Side-chain edits in a nanobody designed against a DUF2147 protein

The target is a DUF2147 domain-containing protein from Alphaproteobacteria, and the sequence used may represent a single domain. The site consists of several strands and a short loop, and it combines aromatic and aliphatic side chains with lysines and arginines. All structures and binding effects reported here are predictions, and none has been measured.

Target sequence: MGTWLTDGGKSHVKIEPCGDKLCGAIVWLQEPNNEDGSAKLDVNNGDESLRGRPILGLGLLTNFAAKSASKWEGGRIYNPEDGKTYRSKLELVDPDTLKVSGCFLFFCKDQTWTRVQ

Starting nanobody (VHH): QVQLQESGGGLVQAGGSLKLSCTASGLTRSIEFMGWFRQIARKKREFVASINPGLRTINYLDSVKGRFIISRDDAKNTLYLQMNSLKPEDTAVYYCAALYYNPDSKSIEDIKYWGQGTQVTVSS

Structure prediction before any mutation:
């Protein structure tokens, strides 16, 4: 499905099939290391056993089921900044523009990601 | 045993103002949703205003936009609703509502914590 620059420009996410769904992982970070030179880790995760895993390579998007040629629903997006997972939808607005939603309760907020490749 | 306590309701003339408060106690972790709902007699509770810090959104019912202002004092675990330019249609019992983070929450029926409500009556 492609590689996408996230809103804010801080990462690239590669989205690809995972079984009959779509999944996505971080494949590039603008700032991959902390000030002390160590790799950025998933330190805000609510599960303490996961906090040692690197942000680079992290699975962010899971379980997106196709609803049409341009829309996927039923997915989840993980935000390492707050350690929380949100319900999510994807929409290809055009070949190079992806709308990514994060939802909690009955409220959603959209982000716009742009194609890198 | 999360408890929500509303205050600030009362009787006010049309065009007037009231400020509602809701204090949360018994929290064991941070709240992901806090908001106000209202119930006009014999109707379903309707959404009025909310703060969702994870999504970084503030949301309002269209009919109250520009008149109501929601705010929160995190140090006091207190939610406020400043209600200005009140109309008789705003007459209702106002409920504070809160929910911990749960990624599967989708609807009003998933909201676990509610206050007892405070009556707001706007006379014409």
């Amino acid at each position: 499905m492609g590689t996408w620059l996230t809103d804010g420009g801080k990462s690239h996410v590669k989205i690809e099939p995972c079984g009959d769904k779509l999944c996505g992982a971080i494949v590039w970070l603008q700032e991959p290391n902390n000030e002390d030179g160590s790799a950025k880790l998933d330190v805000n995760n609510g599960d303490e056993s996961l906090r040692g895993r690197p942000i680079l390579g992290l699975g962010l998007l899971t379980n997106f089921a196709a609803k049409s040629a341009s829309k996927w629903e039923g997915g989840r997006i993980y935000n390492p900044e707050d350690g929380k997972t949100y319900r999510s939808k994807l929409e290809l607005v055009d070949p190079d523009t992806l709308k990514v939603s994060g939802c909690f309760l009955f409220f959603c907020k959209d982000q716009t990601w742009t194609r890198v490749q | 045993q999360v408890q929500l306590q509303e205050s600030g309701g009362g009787l006010v003339q049309a065009g007037g103002s009231l400020k509602l408060s809701c204090t949360a106690s018994g929290l064991t972790r941070s709240i992901e949703f806090m908001g106000w709902f209202r119930q006009i007699a014999r109707k379903k509770r309707e959404f009025v205003a909310s703060i969702n810090p994870g999504l970084r959104t503030i949301n309002y019912l269209d009919s109250v936009k520009g008149r109501f202002i929601i705010s929160r004092d995190d140090a006091k675990n207190t939610l406020y609703l400043q209600m200005n330019s009140l109309k008789p249609e705003d007459t209702a019992v106002y409920y504070c509502a809160a929910l911990y983070y749960n990624p599967d929450s989708k609807s009003i029926e998933d909201i676990k914590y509610w206050g007892q409500g405070t009556q707001v009556t706007v006379s014409s």

Residues are numbered sequentially along each chain, without an antibody numbering scheme. Every edit is in the binder and is made on the incumbent, the best design up to that step.

In the starting model, binder Phe33 in CDR1 and the framework residues Phe37 and Phe47 gather around the target's hydrophobic stretch from Phe104 to Phe107. CDR2 reaches target Tyr86 and Lys109, while CDR3 hydrogen-bonds to target Thr85, Arg87 and Leu105. Binder Glu32 and Asp104 form salt bridges with target Lys84 and Arg76, respectively.

The first step is K106R, in CDR3. Should the binder carry this edit, its affinity is predicted to hold steady. Lysine rests against target Arg87, and arginine keeps that contact while bringing its positive charge close to the target's own. Any repulsion appears to cost little, but nothing is gained, and the starting design remains the incumbent.

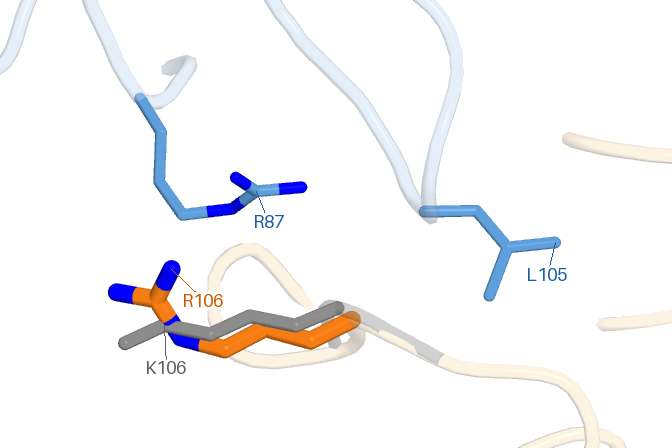
K106R near target Arg87 and Leu105, with the old side chain in gray, the new one in orange and target residues in blue. The close-ups each come from a single predicted structure, whose polar contacts are dashed; the text counts only contacts that most of the models share.

According to the prediction, the I111Y variant binds far worse than the incumbent. Ile111 in CDR3 lies against target Leu105, an aliphatic pairing, and with tyrosine there the complex can no longer be modelled with confidence. A large, rigid ring may not fit the space that isoleucine fills. Ile111 stays.

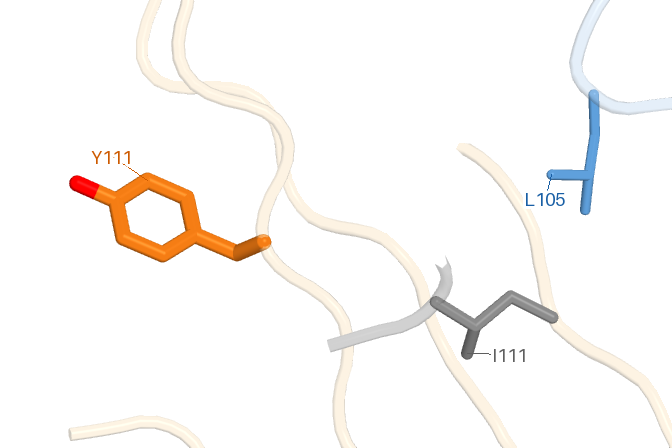
I111Y, overlaid on the earlier design's pose, beside target Leu105.

For the Y100W+I108T variant, we would expect weaker binding than the incumbent's. These CDR3 positions only graze target Phe104 and Phe106, respectively, both before and after the edits. The contacts do not explain the loss, which might instead arise within the binder's loop. Neither edit is kept.

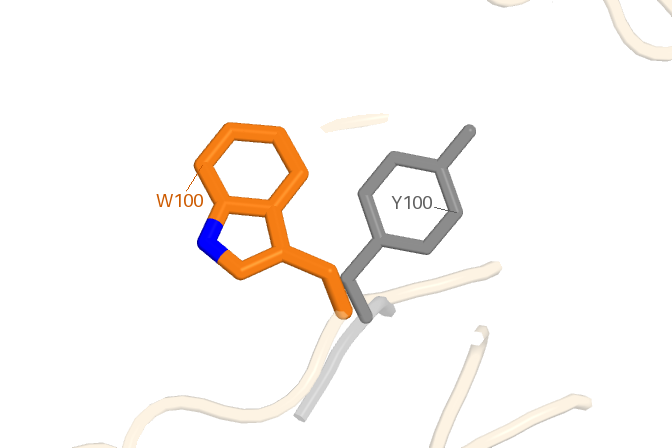
Y100W, with no target residue close enough to be drawn.

With L55I applied, binding is presumably maintained. Leu55 in CDR2 packs against target Tyr86, Gly102, Cys103, Phe104 and Phe107, and isoleucine preserves these contacts while adding Cys108. Hydrogen bonds also appear from binder Glu32 to target Tyr86 and from the backbone of binder Arg56 to target Lys109, without a net benefit. This hydrophobic patch seems to accept either isomer, and leucine is retained.

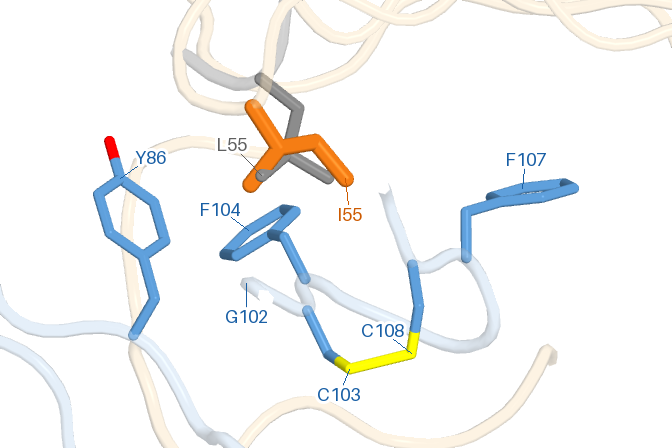
L55I among target Tyr86, Gly102, Cys103, Phe104, Phe107 and Cys108.

Under the R56K+Y101K variant, interaction with the target is predicted to be disfavoured. Arg56 in CDR2 is peripheral, whereas Tyr101 in CDR3 lies against target Lys84 and hydrogen-bonds to the backbone of target Thr85. The variant yields no reliable binding geometry. Replacing a ring with a positive charge beside Lys84 is a plausible cause, although the edits are not tested separately. Both are dropped.

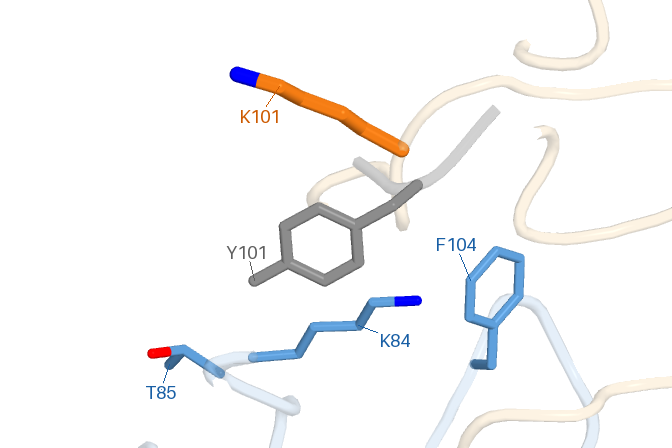
Y101K with target Lys84, Thr85 and Phe104.

If the binder is given Y101F+K106T, it will likely bind much as the incumbent does. Phe101 lacks the hydroxyl that bonded to target Thr85, but its ring packs against target Lys84, Thr85, Tyr86 and Phe104. Thr106 still touches target Arg87. Broader nonpolar contact may offset the lost hydrogen bond, and the incumbent is unchanged.

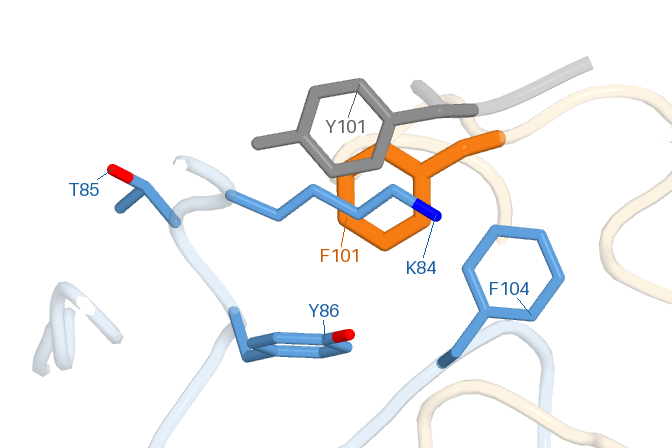
Y101F with target Lys84, Thr85, Tyr86 and Phe104.

Should the binder carry N52I+Y101F, its affinity is predicted to rise. Asn52 in CDR2 merely brushes target Phe104, whereas isoleucine settles against target Phe107, which binder Leu55 relinquishes. Phe101 again trades its hydrogen bond for packing, here with target Lys84, Tyr86 and Phe104, and binder Glu32 gains a hydrogen bond to Tyr86. The previous step hints that Ile52 matters, as a nonpolar side chain suits an aromatic neighbour, but neither edit is isolated. Both enter the new incumbent.

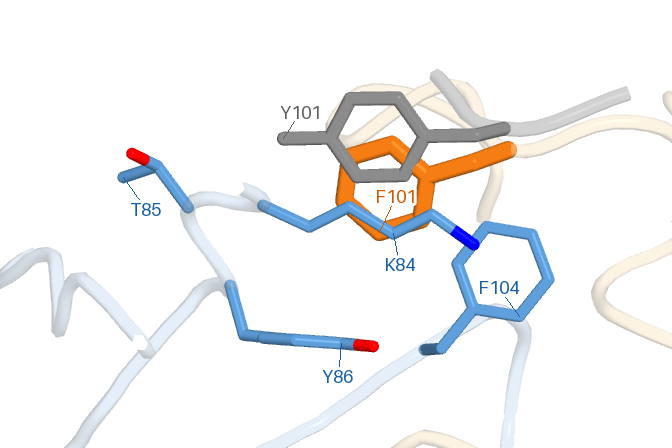
Y101F beside target Lys84, Thr85, Tyr86 and Phe104.

According to the prediction, the G54K variant binds far worse than the incumbent. Gly54 in CDR2 has only marginal contact with target Asn79, Asp82 and Tyr86. Lysine reaches Asp82, and the backbone of binder Leu55 gains a hydrogen bond to target Lys109. However, binder Glu32 loses its bonds to target Lys84 and Tyr86, and Leu55 leaves target Gly102. A long cationic chain near Lys84 may unsettle this region, and the edit is discarded.

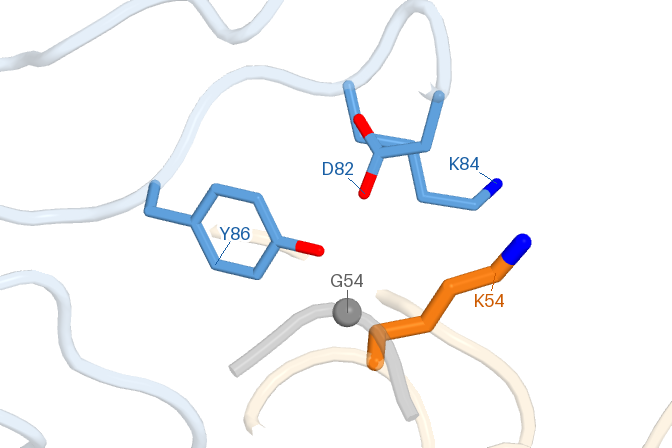
G54K with target Asp82, Lys84 and Tyr86.

For the P103M+K106E variant, we would expect binding on par with the incumbent's. Methionine preserves the backbone hydrogen bond of CDR3 Pro103 to target Arg87 and adds packing against target Arg76, Thr85 and Tyr86. Glu106, despite its complementary charge, scarcely reaches Arg87, and binder Asp104 loses its salt bridge with Arg76. Gains and losses may cancel, and neither edit is carried forward.

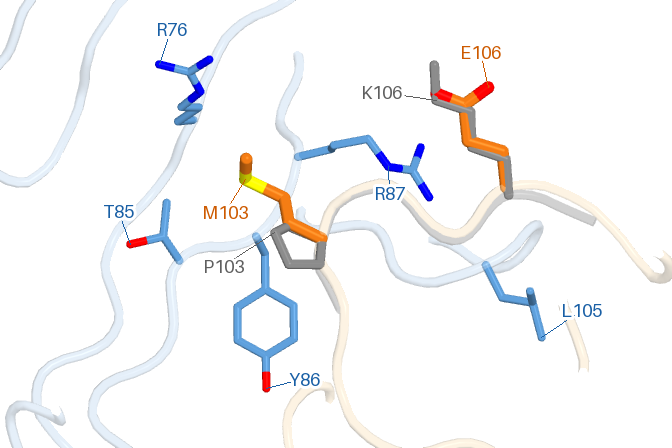
P103M+K106E with target Arg76, Thr85, Tyr86, Arg87 and Leu105.

With R56T+S105G applied, binding is presumably much reduced. In the incumbent, the backbone of Arg56 hydrogen-bonds to target Lys109, and that of CDR3 Ser105 to target Arg87 and Leu105. The variant cannot be placed on the target with confidence. Both new residues could in principle make the same bonds, so a change in loop shape, perhaps through the flexibility of glycine, is a possible explanation. The pair is set aside.

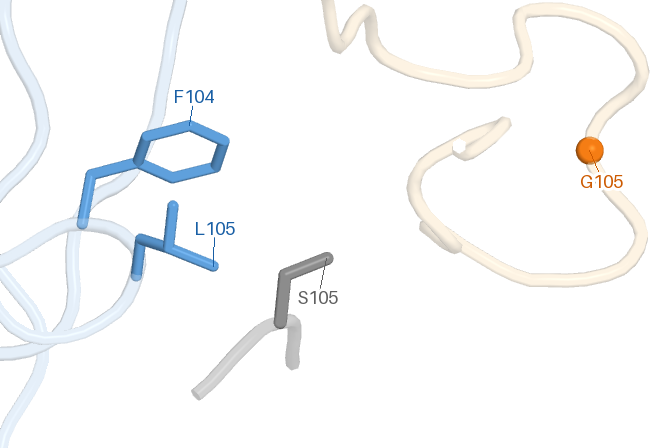
S105G, overlaid on the earlier design's pose, with target Phe104 and Leu105.

Under the S105P+S107Y variant, interaction with the target is expected to be disfavoured. Pro105 retains the modelled backbone bonds to target Arg87 and Leu105, and Tyr107, like the serine it replaces, only skims target Leu105 and Phe106. The contacts offer no explanation, though proline or the added ring could strain CDR3. The incumbent stands.

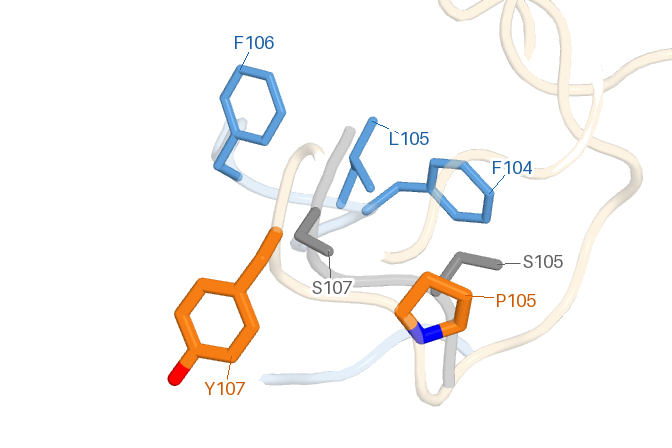
S105P+S107Y with target Phe104, Leu105 and Phe106.

If the binder is given F101I+I111F, it will likely bind far worse. Ile101 still meets target Lys84, Tyr86 and Phe104, and Phe111 still meets target Leu105, but the surroundings shift. Binder Glu32 loses target Tyr86 and Phe104, and binder Leu55 also loses Phe104, while new contacts form with target Asn79, Arg76 and Leu105. The result agrees with I111Y in suggesting that a ring fits poorly at position 111, though removing the ring at 101 may contribute. Neither edit is adopted.

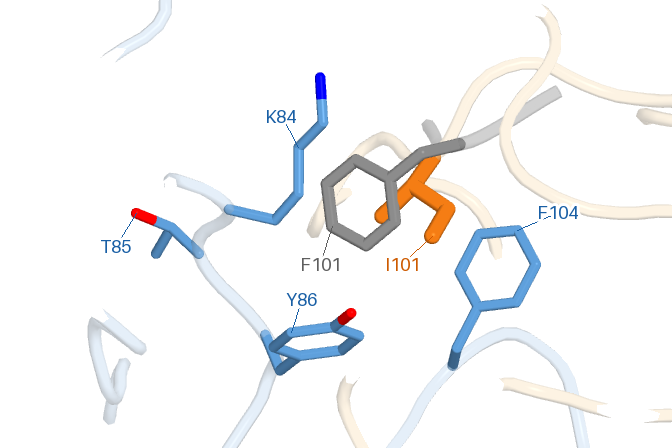
F101I with target Lys84, Thr85, Tyr86 and Phe104.

Should the binder carry L55F+N102S, its affinity is predicted to fall. Phe55 keeps the leucine's contacts and extends to target Phe107, Cys108 and Lys109, with a backbone hydrogen bond to the last. Position 102 in CDR3 stays at the fringe of target Phe104. Binder Ser105 gains packing with target Leu105, while binder Glu32 loses its bond to target Tyr86. The contacts give no clear reason for the decline, and the enlarged footprint does not earn the pair a place.

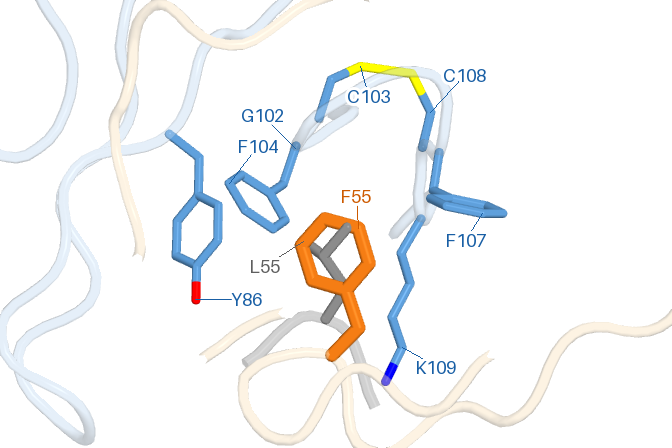
L55F among target Tyr86, Phe104, Phe107, Cys108 and Lys109.

According to the prediction, the E32A+N59V variant binds about as well as the incumbent. Alanine in CDR1 gives up the salt bridge to target Lys84 and the hydrogen bond to target Tyr86, keeping only target Phe104. Val59 in CDR2 lies on target Phe107, as asparagine did. Binder Leu55 regains Phe107, while binder Phe33, Leu55 and Leu99 lose Phe104. The polar bonds of Glu32 thus appear dispensable, unless valine compensates for them. The incumbent is retained.

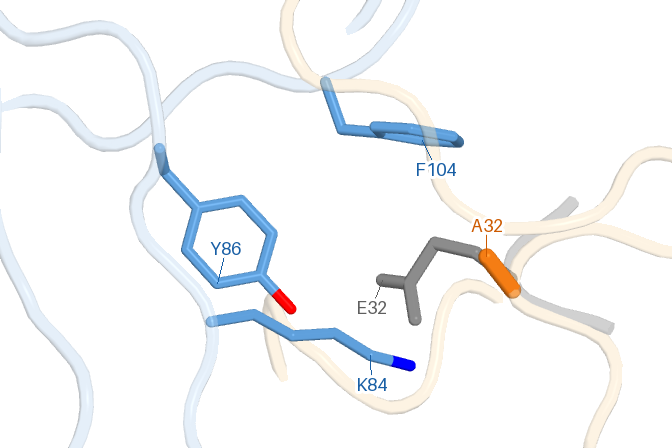
E32A with target Lys84, Tyr86 and Phe104.

For the G54V+S105A variant, we would expect stronger binding than the incumbent's. Unlike glycine, Val54 packs against target Lys84, Tyr86 and Phe104, and binder Glu32 loses its contacts with these same residues. Ala105 keeps the backbone bonds to target Arg87 and Leu105 and adds packing against Leu105, while binder Leu55 picks up target Phe107 and Cys108. G54K also broke the polar bonds of Glu32, so the difference may be that compact, nonpolar valine fills the vacated surface. The two edits share the credit and pass into the new incumbent.

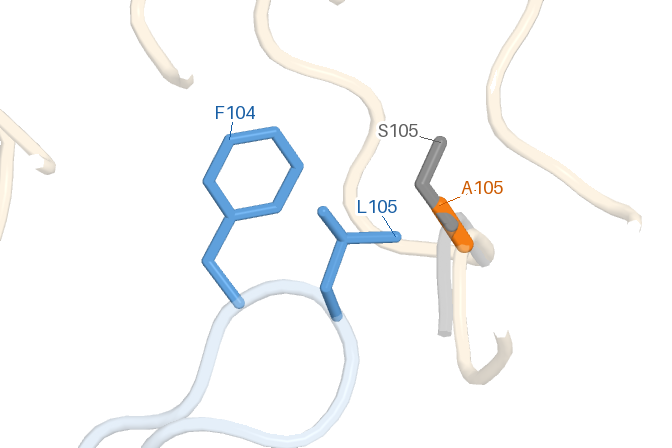
S105A with target Phe104 and Leu105.

With I52R+A105G applied, binding is presumably much reduced. The edits put a long, charged side chain where Ile52 meets target Phe107 and remove the methyl group that touches target Leu105. No dependable model of the complex results. Either edit could be responsible, although this repeats the outcome of the earlier variant with glycine at 105. Both are rejected.

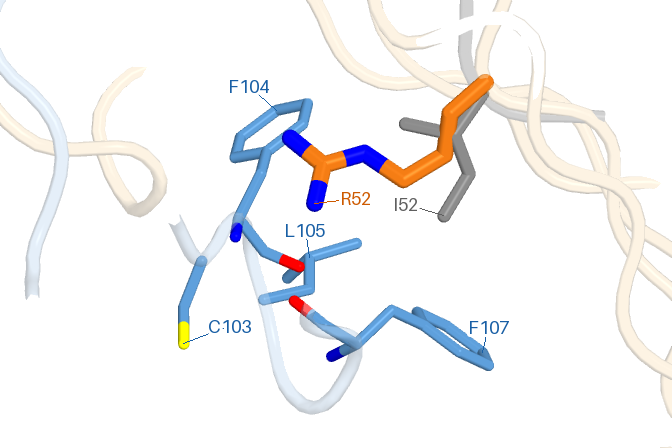
I52R, overlaid on the earlier design's pose, with target Cys103, Phe104, Leu105 and Phe107.

Under the P103T variant, interaction with the target is predicted to be favoured. In the incumbent, Pro103 makes only glancing contact with target Arg76, Thr85 and Arg87. Threonine packs against Thr85, hydrogen-bonds to its backbone and restores the binder's backbone bond to Arg87. The gain belongs to this edit alone, probably because a short hydroxyl-bearing side chain can pair with the strand's backbone, which proline and methionine do not do at Thr85. The edit is kept.

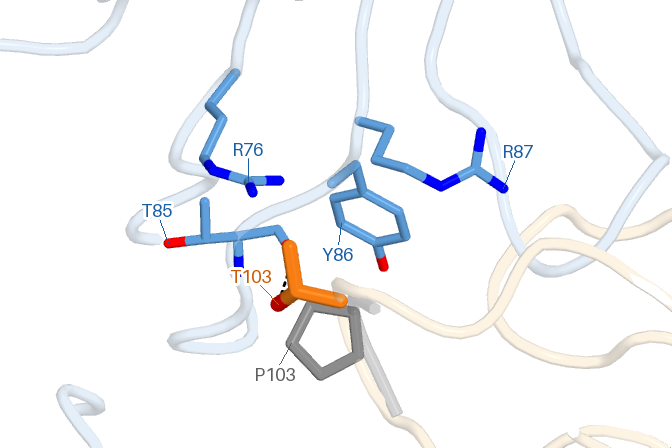
P103T with target Arg76, Thr85, Tyr86 and Arg87.

The best design overall carries N52I+G54V+Y101F+P103T+S105A. It is predicted to bind far better than the starting nanobody, and its interface is modelled with confidence.

Final sequence: QVQLQESGGGLVQAGGSLKLSCTASGLTRSIEFMGWFRQIARKKREFVASIIPVLRTINYLDSVKGRFIISRDDAKNTLYLQMNSLKPEDTAVYYCAALYFNTDAKSIEDIKYWGQGTQVTVSS

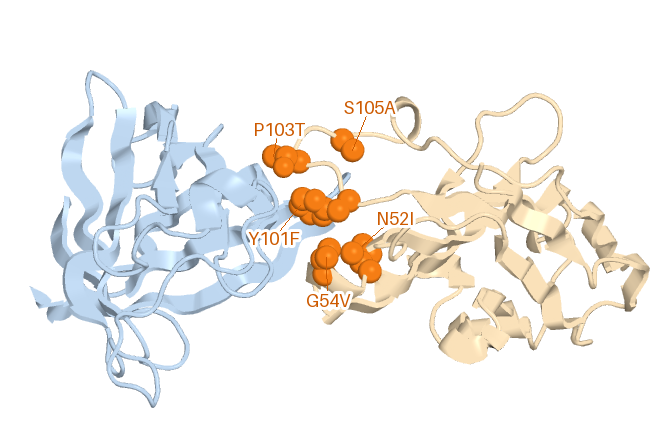
The final complex, with the target in pale blue, the binder in pale orange and side chains that differ from the start as orange spheres.

The predictions favour a binder that covers the target's Tyr86 and its Phe104 to Phe107 stretch with nonpolar side chains. Binder Phe33, Phe37, Phe47 and Leu99, none of them varied, supply much of this cover. It is completed by compact aliphatic residues, namely isoleucine at 52, valine at 54, leucine or isoleucine at 55 and isoleucine at 111, and by phenylalanine at 101. Along target Thr85 to Arg87, the models favour hydrogen bonding from CDR3, with threonine at 103 and alanine at 105, while binder Asp104 pairs with target Arg76. Binder position 106 tolerates varied side chains, and the Glu32 salt bridge appears unnecessary.

The predictions argue most directly against lysine at binder position 54 and tyrosine at 111. Evidence from paired edits also counsels against phenylalanine at 55 or 111, arginine at 52, lysine or isoleucine at 101, and glycine or proline at 105.